# Antibody mutations against a WXG100 family protein

Our target was the WXG100 family type VII secretion target from Micrococcaceae.

Target sequence: MFELSSLRFSVESYIHSVSAMVTDVEAAHAAVNRCQIPDWKGQAKRRYDAARDEASQTMYRTQQSLHDLLACASAALRAIEDQHVRQISGLDLTGVR

Starting antibody Fv, numbered sequentially along each chain: VH: QVQLQESGPGLVKPSETLSLTCTVSGFSISEYSWHWVRQAPGKGLEWLGVIFGGVNTKYNTPFTSRLTISVDTSKNQFSLKLSSVTAADTAVYYCARTGFLAFDHWGQGTLVTVSS VL: EIVLTQSPDFQSVTPKEKVTITCRASQSVALLLHWYQQKPDQSPKLLIKHISTLQSGIPSRFSGSGSGTDFTLTINSLEAEDAATYYCQQEQGGYSTFGQGTKLEIK

Predicted complex (target, then binder):
């Protein structure tokens, strides 16, 4: 009970931190997409646009990775819940009981 | 079993501070995250804020200047203070717990009316 | 802030029919999307957590699905007792928001 409650709270805190990172990356992604320079033309402009598009794609991929981390952490939280329910109901068969 | 019970005055005058307490039984208050949620008559649920780890708070943006949530671990209670209330703050106030990141336990709610 | 927009706001339905309620988020929401039922003069009750995990004691006619910004609560064979208001809720960075609610009435 004590160790499961502490582990649950730690995983919850981790999920809160990662979900805050999702918010930050989404804001940065939107900011990058707004970095457009009207009335600028030429080769330097084309290189700038290509770099901006690459940064935007990288941020999108980072968002997907953060969502994958949230999925893994949520699965861990569900596993903790299942073990907690078994301990309360007396169905834990890991020991002599 | 975990039980949550709101208590406090049902009538508050405009410009004064709304103060509510939630008494928690069945678990230590330090083991979970504790929230206040309100519901104006005929309206939807509105999250106000959370306290966790005894001292860490997050407040919904419109309430950051008026809302305080605190814990009294010796009484296993957490509290809400909402300052400078108006008629728009009339609502049923719920205390709630998150376990496994979902609101799995709710108090029965208490109606607070803001009126002269 | 993540805004959750539910559809429909209100629906009158016949018992035993399938009901679908949608919740659309203003930006991507991972697995912290949950569904609650609230009957008149009662506190909300958790139905489904983490998009699709049915809470203990909730009938199997309730199910949840979705990803990204689009999420769905389904009631496969509506019972009279399912007349209630339904809310989606998300949490990100420790901050929660609720959808505006969907009221179901039984014909």
């Amino acid at each position: 009970m004590f160790e499961l409650s502490s582990l649950r709270f730690s995983v919850e805190s981790y999920i809160h931190s990662v979900s805050a990172m999702v918010t930050d990356v989404e804001a940065a992604h939107a900011a990058v997409n707004r970095c457009q320079i009207p009335d600028w033309k030429g080769q330097a402009k084309r290189r700038y646009d290509a770099a901006r598009d690459e940064a935007s794609q990288t941020m999108y991929r980072t968002q997907q990775s953060l969502h994958d981390l949230l999925a893994c952490a949520s699965a861990a939280l569900r596993a903790i819940e299942d073990q907690h329910v078994r301990q309360i109901s007396g169905l834990d068969l890991t020991g002599v009981r | 079993q975990v039980q949550l019970q709101e208590s406090g005055p049902g009538l508050v005058k405009p410009s004064e501070t709304l103060s509510l307490t939630c008494t928690v039984s069945g678990f230590s208050i330090s083991e979970y995250s504790w929230h206040w949620v309100r519901q104006a008559p005929g309206k939807g649920l509105e999250w106000l804020g959370v306290i966790f780890g005894g001292v860490n708070t997050k407040y919904n943006t419109p309430f950051t200047s008026r809302l305080t949530i605190s814990v009294d671990t010796s009484k296993n209670q957490f509290s809400l203070k909402l300052s400078s209330v108006t008629a728009a703050d009339t609502a049923v106030y719920y205390c709630a717990r998150t376990g496994f990141l979902a609101f799995d336990h709710w108090g029965q709610g208490t109606l607070v009316t803001v009126s002269s | 802030e993540i805004v959750l927009t539910q559809s429909p706001d209100f629906q009158s339905v016949t018992p035993k029919e399938k009901v679908t309620i949608t919740c659309r988020a203003s930006q991507s929401v991972a697995l912290l999307l949950h569904w609650y039922q609230q009957k008149p003069d009662q506190s909300p009750k958790l139905l489904i957590k983490h998009i699709s995990t049915l809470q203990s004691g909730i009938p199997s006619r309730f199910s949840g699905s979705g990803s990204g910004t689009d999420f769905t609560l389904t009631i496969n064979s509506l019972e009279a007792e399912d007349a209630a208001t339904y809310y989606c809720q998300q949490e990100q960075g420790g901050y929660s928001t609720f959808g505006q609610g969907t009221k179901l009435e039984i014909k």

All structures and shifts in binding came from computation, not measurement.

## VH S33W

The first candidate, VH S33W, was a far better predicted binder. In CDR-H1, the small serine had only grazed target Phe9. Tryptophan lay against the target's Phe9, Glu12, Ser13 and His16 and hydrogen-bonded to Glu12, so its broad ring probably filled unused space along the helix. This candidate became the template, the design on which further mutations were made.

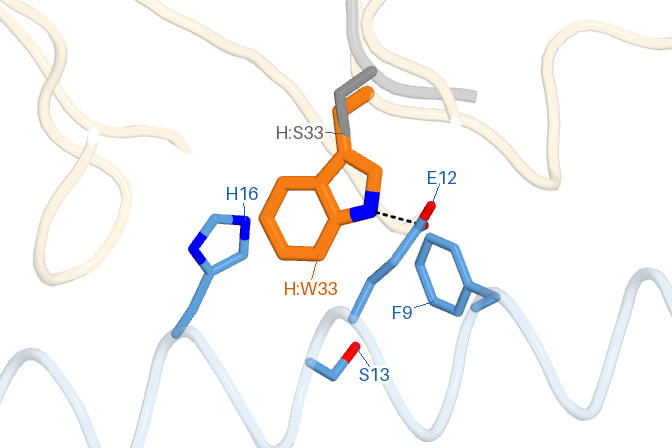
VH S33W is shown with the old side chain gray, the new one orange, and target Phe9, Glu12, Ser13 and His16 blue. Dashes in these pictures mark polar contacts in a single prediction; the text goes by what most predictions agree on, which may be fewer bonds.

## VH Y32L

Next door, VH Y32L was predicted to diminish binding sharply. Tyrosine had rested against target Arg8, a common pairing of aromatic ring and arginine. With leucine, the complex could not be modelled reliably, so we had no new contacts to explain the drop.

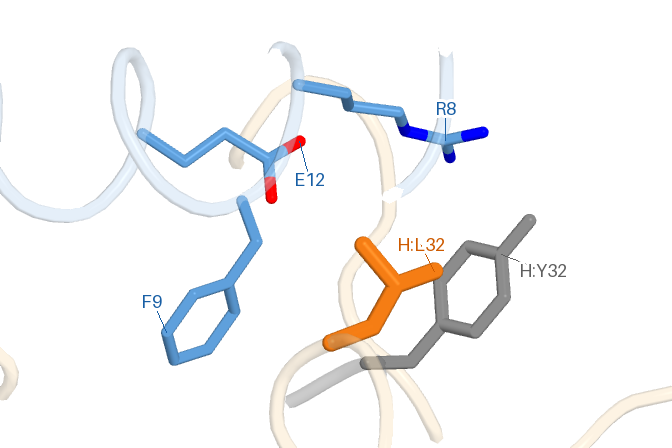
VH Y32L appears with target Arg8, Phe9 and Glu12.

## VH Y32G

At the same position, VH Y32G gave a poorer predicted binder than the template. Glycine gave up the packing against target Arg8 and merely brushed target Phe9. Meanwhile, VH Glu31 lost its backbone hydrogen bond to that arginine, and VH Arg97 came close to it, possibly adding repulsion between positive charges.

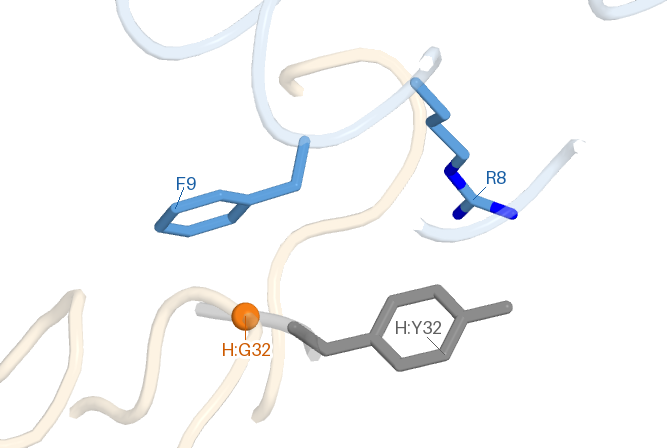
VH Y32G is drawn with target Arg8 and Phe9.

## VL E91K

With VL E91K, in CDR-L3, the modelled interaction got weaker. Lysine still lay against target His16 but lacked glutamate's hydrogen bond to it. The effects reached the other chain, too: VH Trp33 lost its hold on target Glu12, and VH Glu31 lost a hydrogen bond to target Ser5.

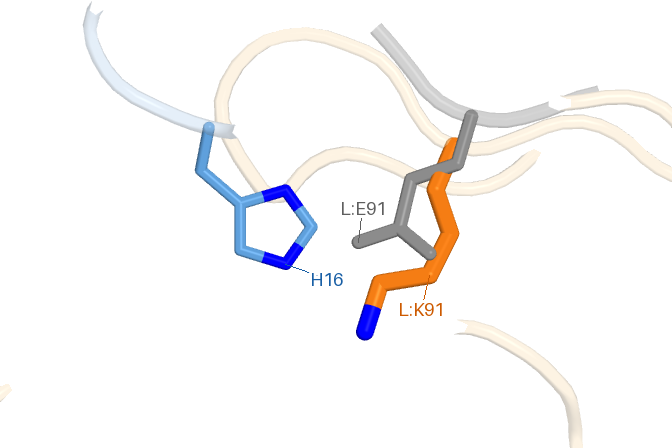
VL E91K is shown alongside target His16.

## VH L101I

VH L101I, in CDR-H3, was predicted to be severely damaging. Leucine had nestled among the target's Glu12, Ile15, His16 and Leu77, whereas isoleucine yielded no trustworthy structure. The two are similar in size and hydrophobicity, so perhaps branching closer to the backbone suited this site poorly.

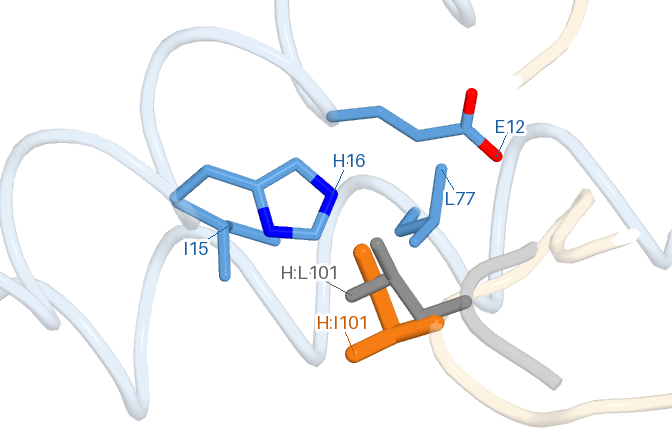
VH L101I appears with target Glu12, Ile15, His16 and Leu77.

## VL S28K

The mutation VL S28K was predicted to be tolerated, with no clear gain. This CDR-L1 serine had skimmed target Glu26 and His67, and lysine settled against the histidine. The added contact apparently counted for little, and the template kept serine.

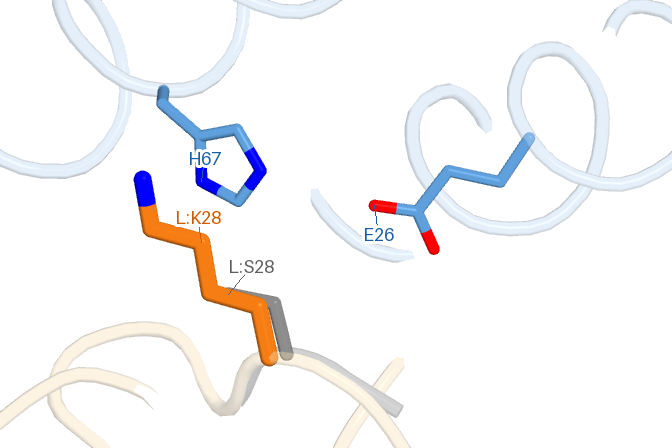
VL S28K is drawn with target Glu26 and His67.

## VH W33A

VH W33A made the modelled interaction much weaker. Alanine had no lasting contact with the target, giving up tryptophan's packing and its hydrogen bond to target Glu12. The bond from VH Glu31 to target Ser5 also went. Like serine, alanine seemed too small to cover this stretch of helix.

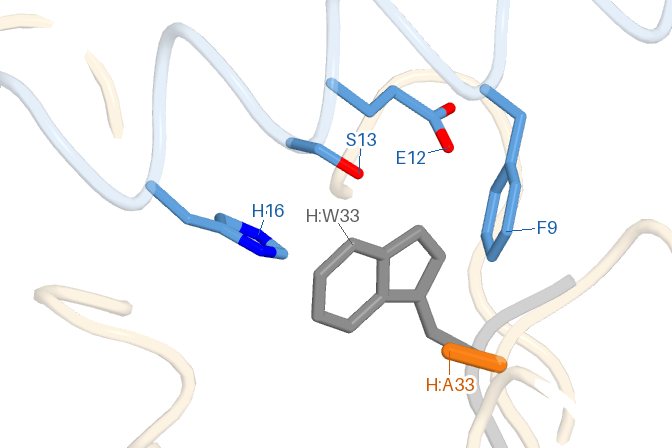
VH W33A is shown with target Phe9, Glu12, Ser13 and His16.

## VH F100N

Back in CDR-H3, VH F100N produced a far poorer predicted binder. Phenylalanine had bridged the target's Arg8 and its Leu77, Ile80, Glu81 and His84, while its backbone hydrogen-bonded to target Glu12. The asparagine candidate could not be placed with confidence, but a small polar amide was presumably a poor substitute for that ring.

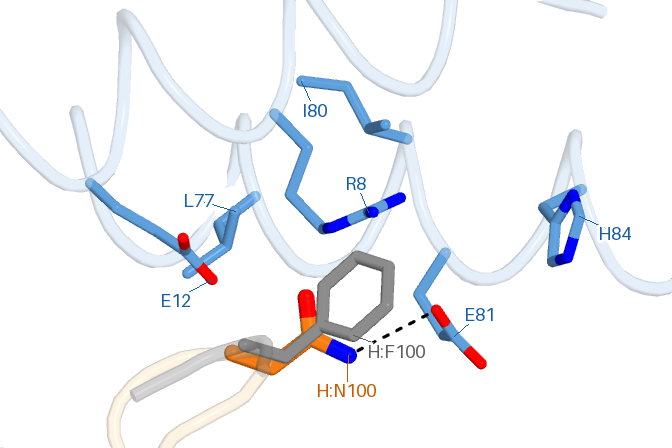
VH F100N appears with target Arg8, Glu12, Leu77, Ile80, Glu81 and His84.

## VL G93S

VL G93S was predicted to diminish binding. The backbone of this CDR-L3 glycine had hydrogen-bonded to target Ser19. Serine instead touched target Ala20 and bonded to its backbone. The exchange suggested that the loop sat better with glycine, which permits backbone shapes that other residues resist.

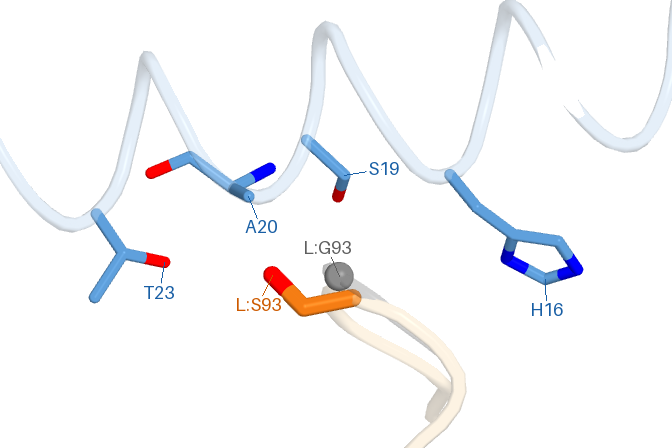
VL G93S is drawn with target His16, Ser19, Ala20 and Thr23.

## VH F100T

For VH F100T, the prediction was a steep loss of binding. No dependable structure showed what replaced phenylalanine's packing around target Leu77 and Ile80. Taken together, threonine and asparagine hinted that this position needed a large nonpolar surface.

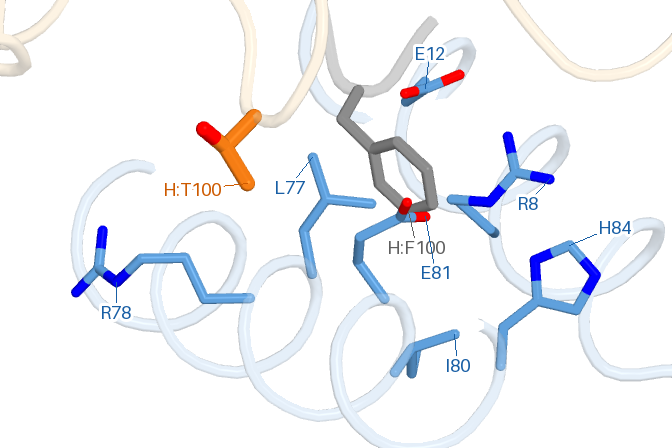
VH F100T is shown with target Arg8, Glu12, Leu77, Arg78, Ile80, Glu81 and His84.

## VL H50I

Over in CDR-L2, VL H50I gave a poorer predicted binder. Neither histidine nor isoleucine consistently touched the target, so direct contacts did not explain it. However, VH Trp33 lost its contacts with target Glu12 and Ser13, which pointed to a possible indirect effect on how the antibody sat.

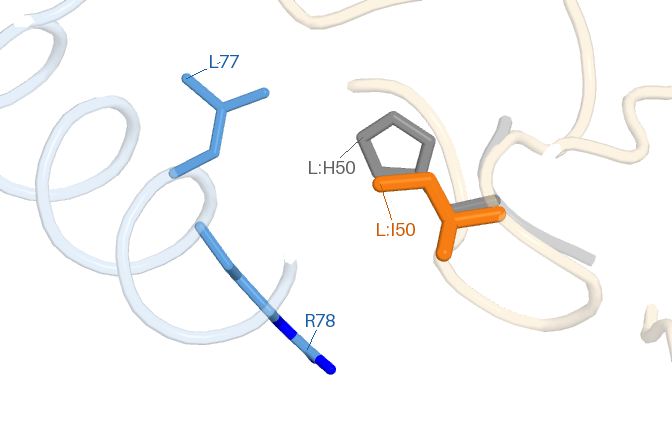
VL H50I appears with target Leu77 and Arg78.

## VL E91I

VL E91I was predicted to be damaging. Isoleucine hardly reached target His16, where glutamate had both packed and hydrogen-bonded. As with lysine, VH Trp33 also let go of target Glu12. Glutamate may therefore have helped organize the patch where both antibody chains met the helix.

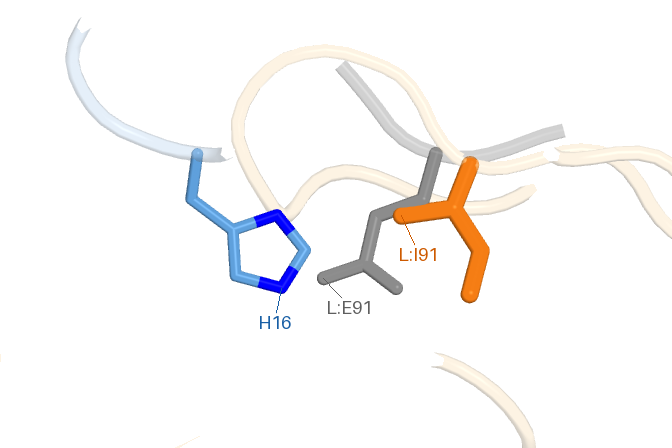
VL E91I is drawn alongside target His16.

## VL L31F

In CDR-L1, VL L31F was predicted to boost binding. Leucine had made only glancing contact with target Leu70, Ala71 and Ser74. Phenylalanine pressed against target Ser74 and reached target Ile15, its larger ring probably burying more nonpolar surface. The mutation joined VH S33W in the template.

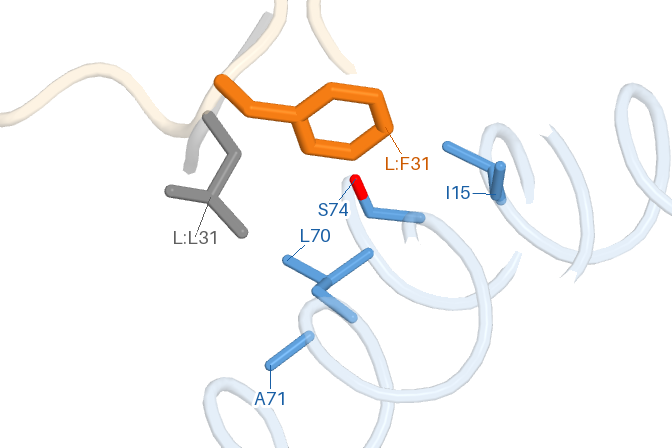
VL L31F is shown with target Ile15, Leu70, Ala71 and Ser74.

## VL G94A

With VL G94A, the modelled interaction got stronger. Glycine had scarcely met target His16, whereas alanine packed against it and added a backbone hydrogen bond from CDR-L3. Elsewhere, VL Ser28 gained hydrogen bonds to target Glu26, and VL Leu32 settled against target Ile15. Those gains apparently outweighed the loss of hydrogen bonds from the VL Glu91 side chain to target His16 and from VL Gln92 to target Thr23. This candidate became the template.

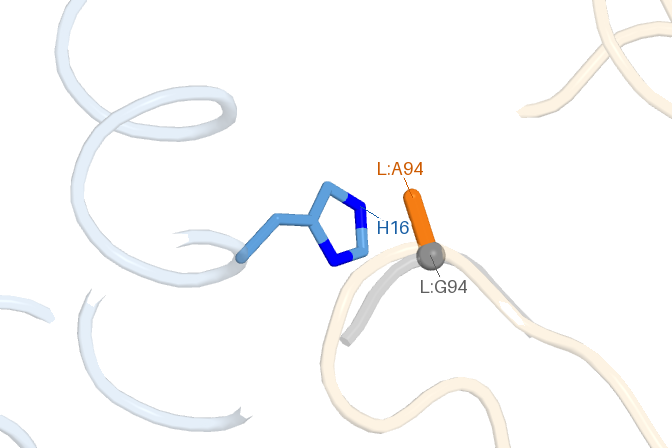
VL G94A appears with target His16.

## VH Y32T

On that template, VH Y32T left predicted binding about the same. Threonine only brushed target Arg8 and Phe9, so tyrosine's packing against the arginine seemed dispensable, at least here. The contacts did not explain why threonine was tolerated when leucine and glycine had not been. Tyrosine stayed.

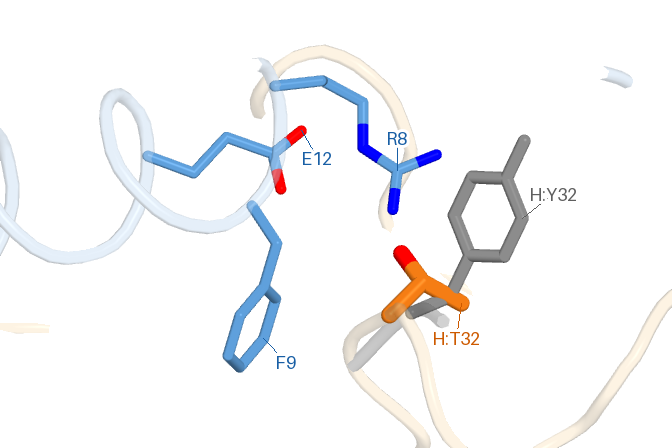
VH Y32T is drawn with target Arg8, Phe9 and Glu12.

## VL Q92F

VL Q92F was predicted to be roughly neutral. Phenylalanine kept this CDR-L3 position against target Ser19 and reached target Val22, but lacked glutamine's hydrogen bond to the serine's backbone. VL Gln27 gained contacts with target Thr23, while VH Leu101 lost packing against target Glu12 and His16, and VL Ser28 lost its backbone bond to target Glu26. The changes seemed to cancel, and the template stood.

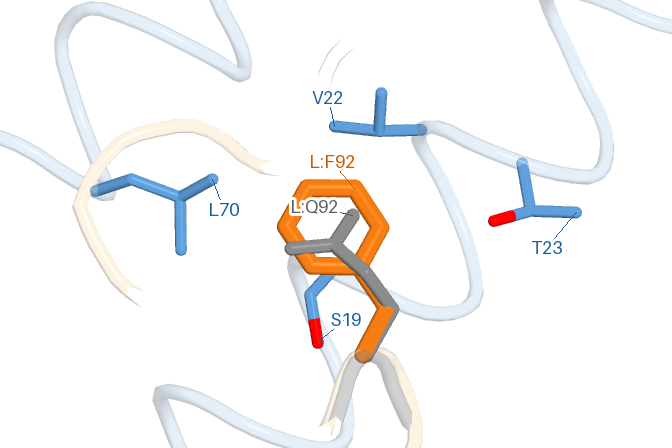
VL Q92F is shown with target Ser19, Val22, Thr23 and Leu70.

## VH S33W + VL L31F + VL G94A

The best design overall carried VH S33W + VL L31F + VL G94A. It was a far better predicted binder than the start, with a confidently modelled interface.

Final sequence: VH: QVQLQESGPGLVKPSETLSLTCTVSGFSISEYWWHWVRQAPGKGLEWLGVIFGGVNTKYNTPFTSRLTISVDTSKNQFSLKLSSVTAADTAVYYCARTGFLAFDHWGQGTLVTVSS VL: EIVLTQSPDFQSVTPKEKVTITCRASQSVAFLLHWYQQKPDQSPKLLIKHISTLQSGIPSRFSGSGSGTDFTLTINSLEAEDAATYYCQQEQGAYSTFGQGTKLEIK

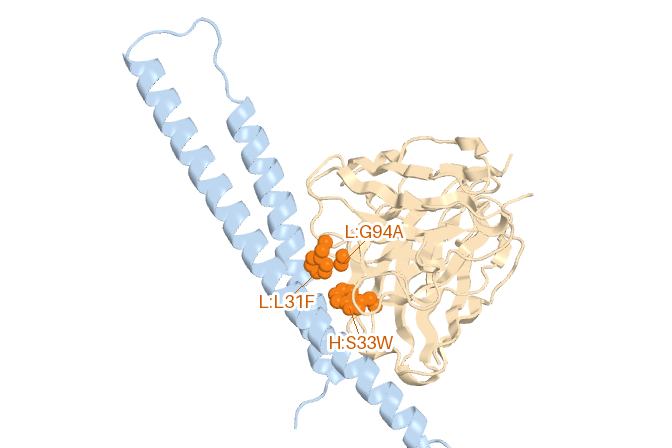
The whole complex is shown with the target pale blue, the binder pale orange, and the side chains of VH S33W + VL L31F + VL G94A as orange spheres.

So what did this target want? The predictions favored large hydrophobic side chains fitted to its helices. At the center were VH Trp33 across the target's Phe9 to His16 stretch, VH Phe100 against target Arg8, Leu77 and Ile80, and VH Leu101 beside target Ile15. They also favored aromatic VL Phe31 against target Ile15 and Ser74, and small VL Gly93 and VL Ala94, whose backbones bonded to target Ser19 and His16, respectively. Among polar residues, VL Glu91 and VL His50 outperformed their replacements, while VL Lys49 formed a salt bridge with target Glu81 that no mutation tested.

The predictions argued against shrinking VH Trp33 or VH Phe100, moving the branch of VH Leu101, or putting serine at VL position 93. At VH position 32, they accepted tyrosine or threonine and disfavored leucine or glycine.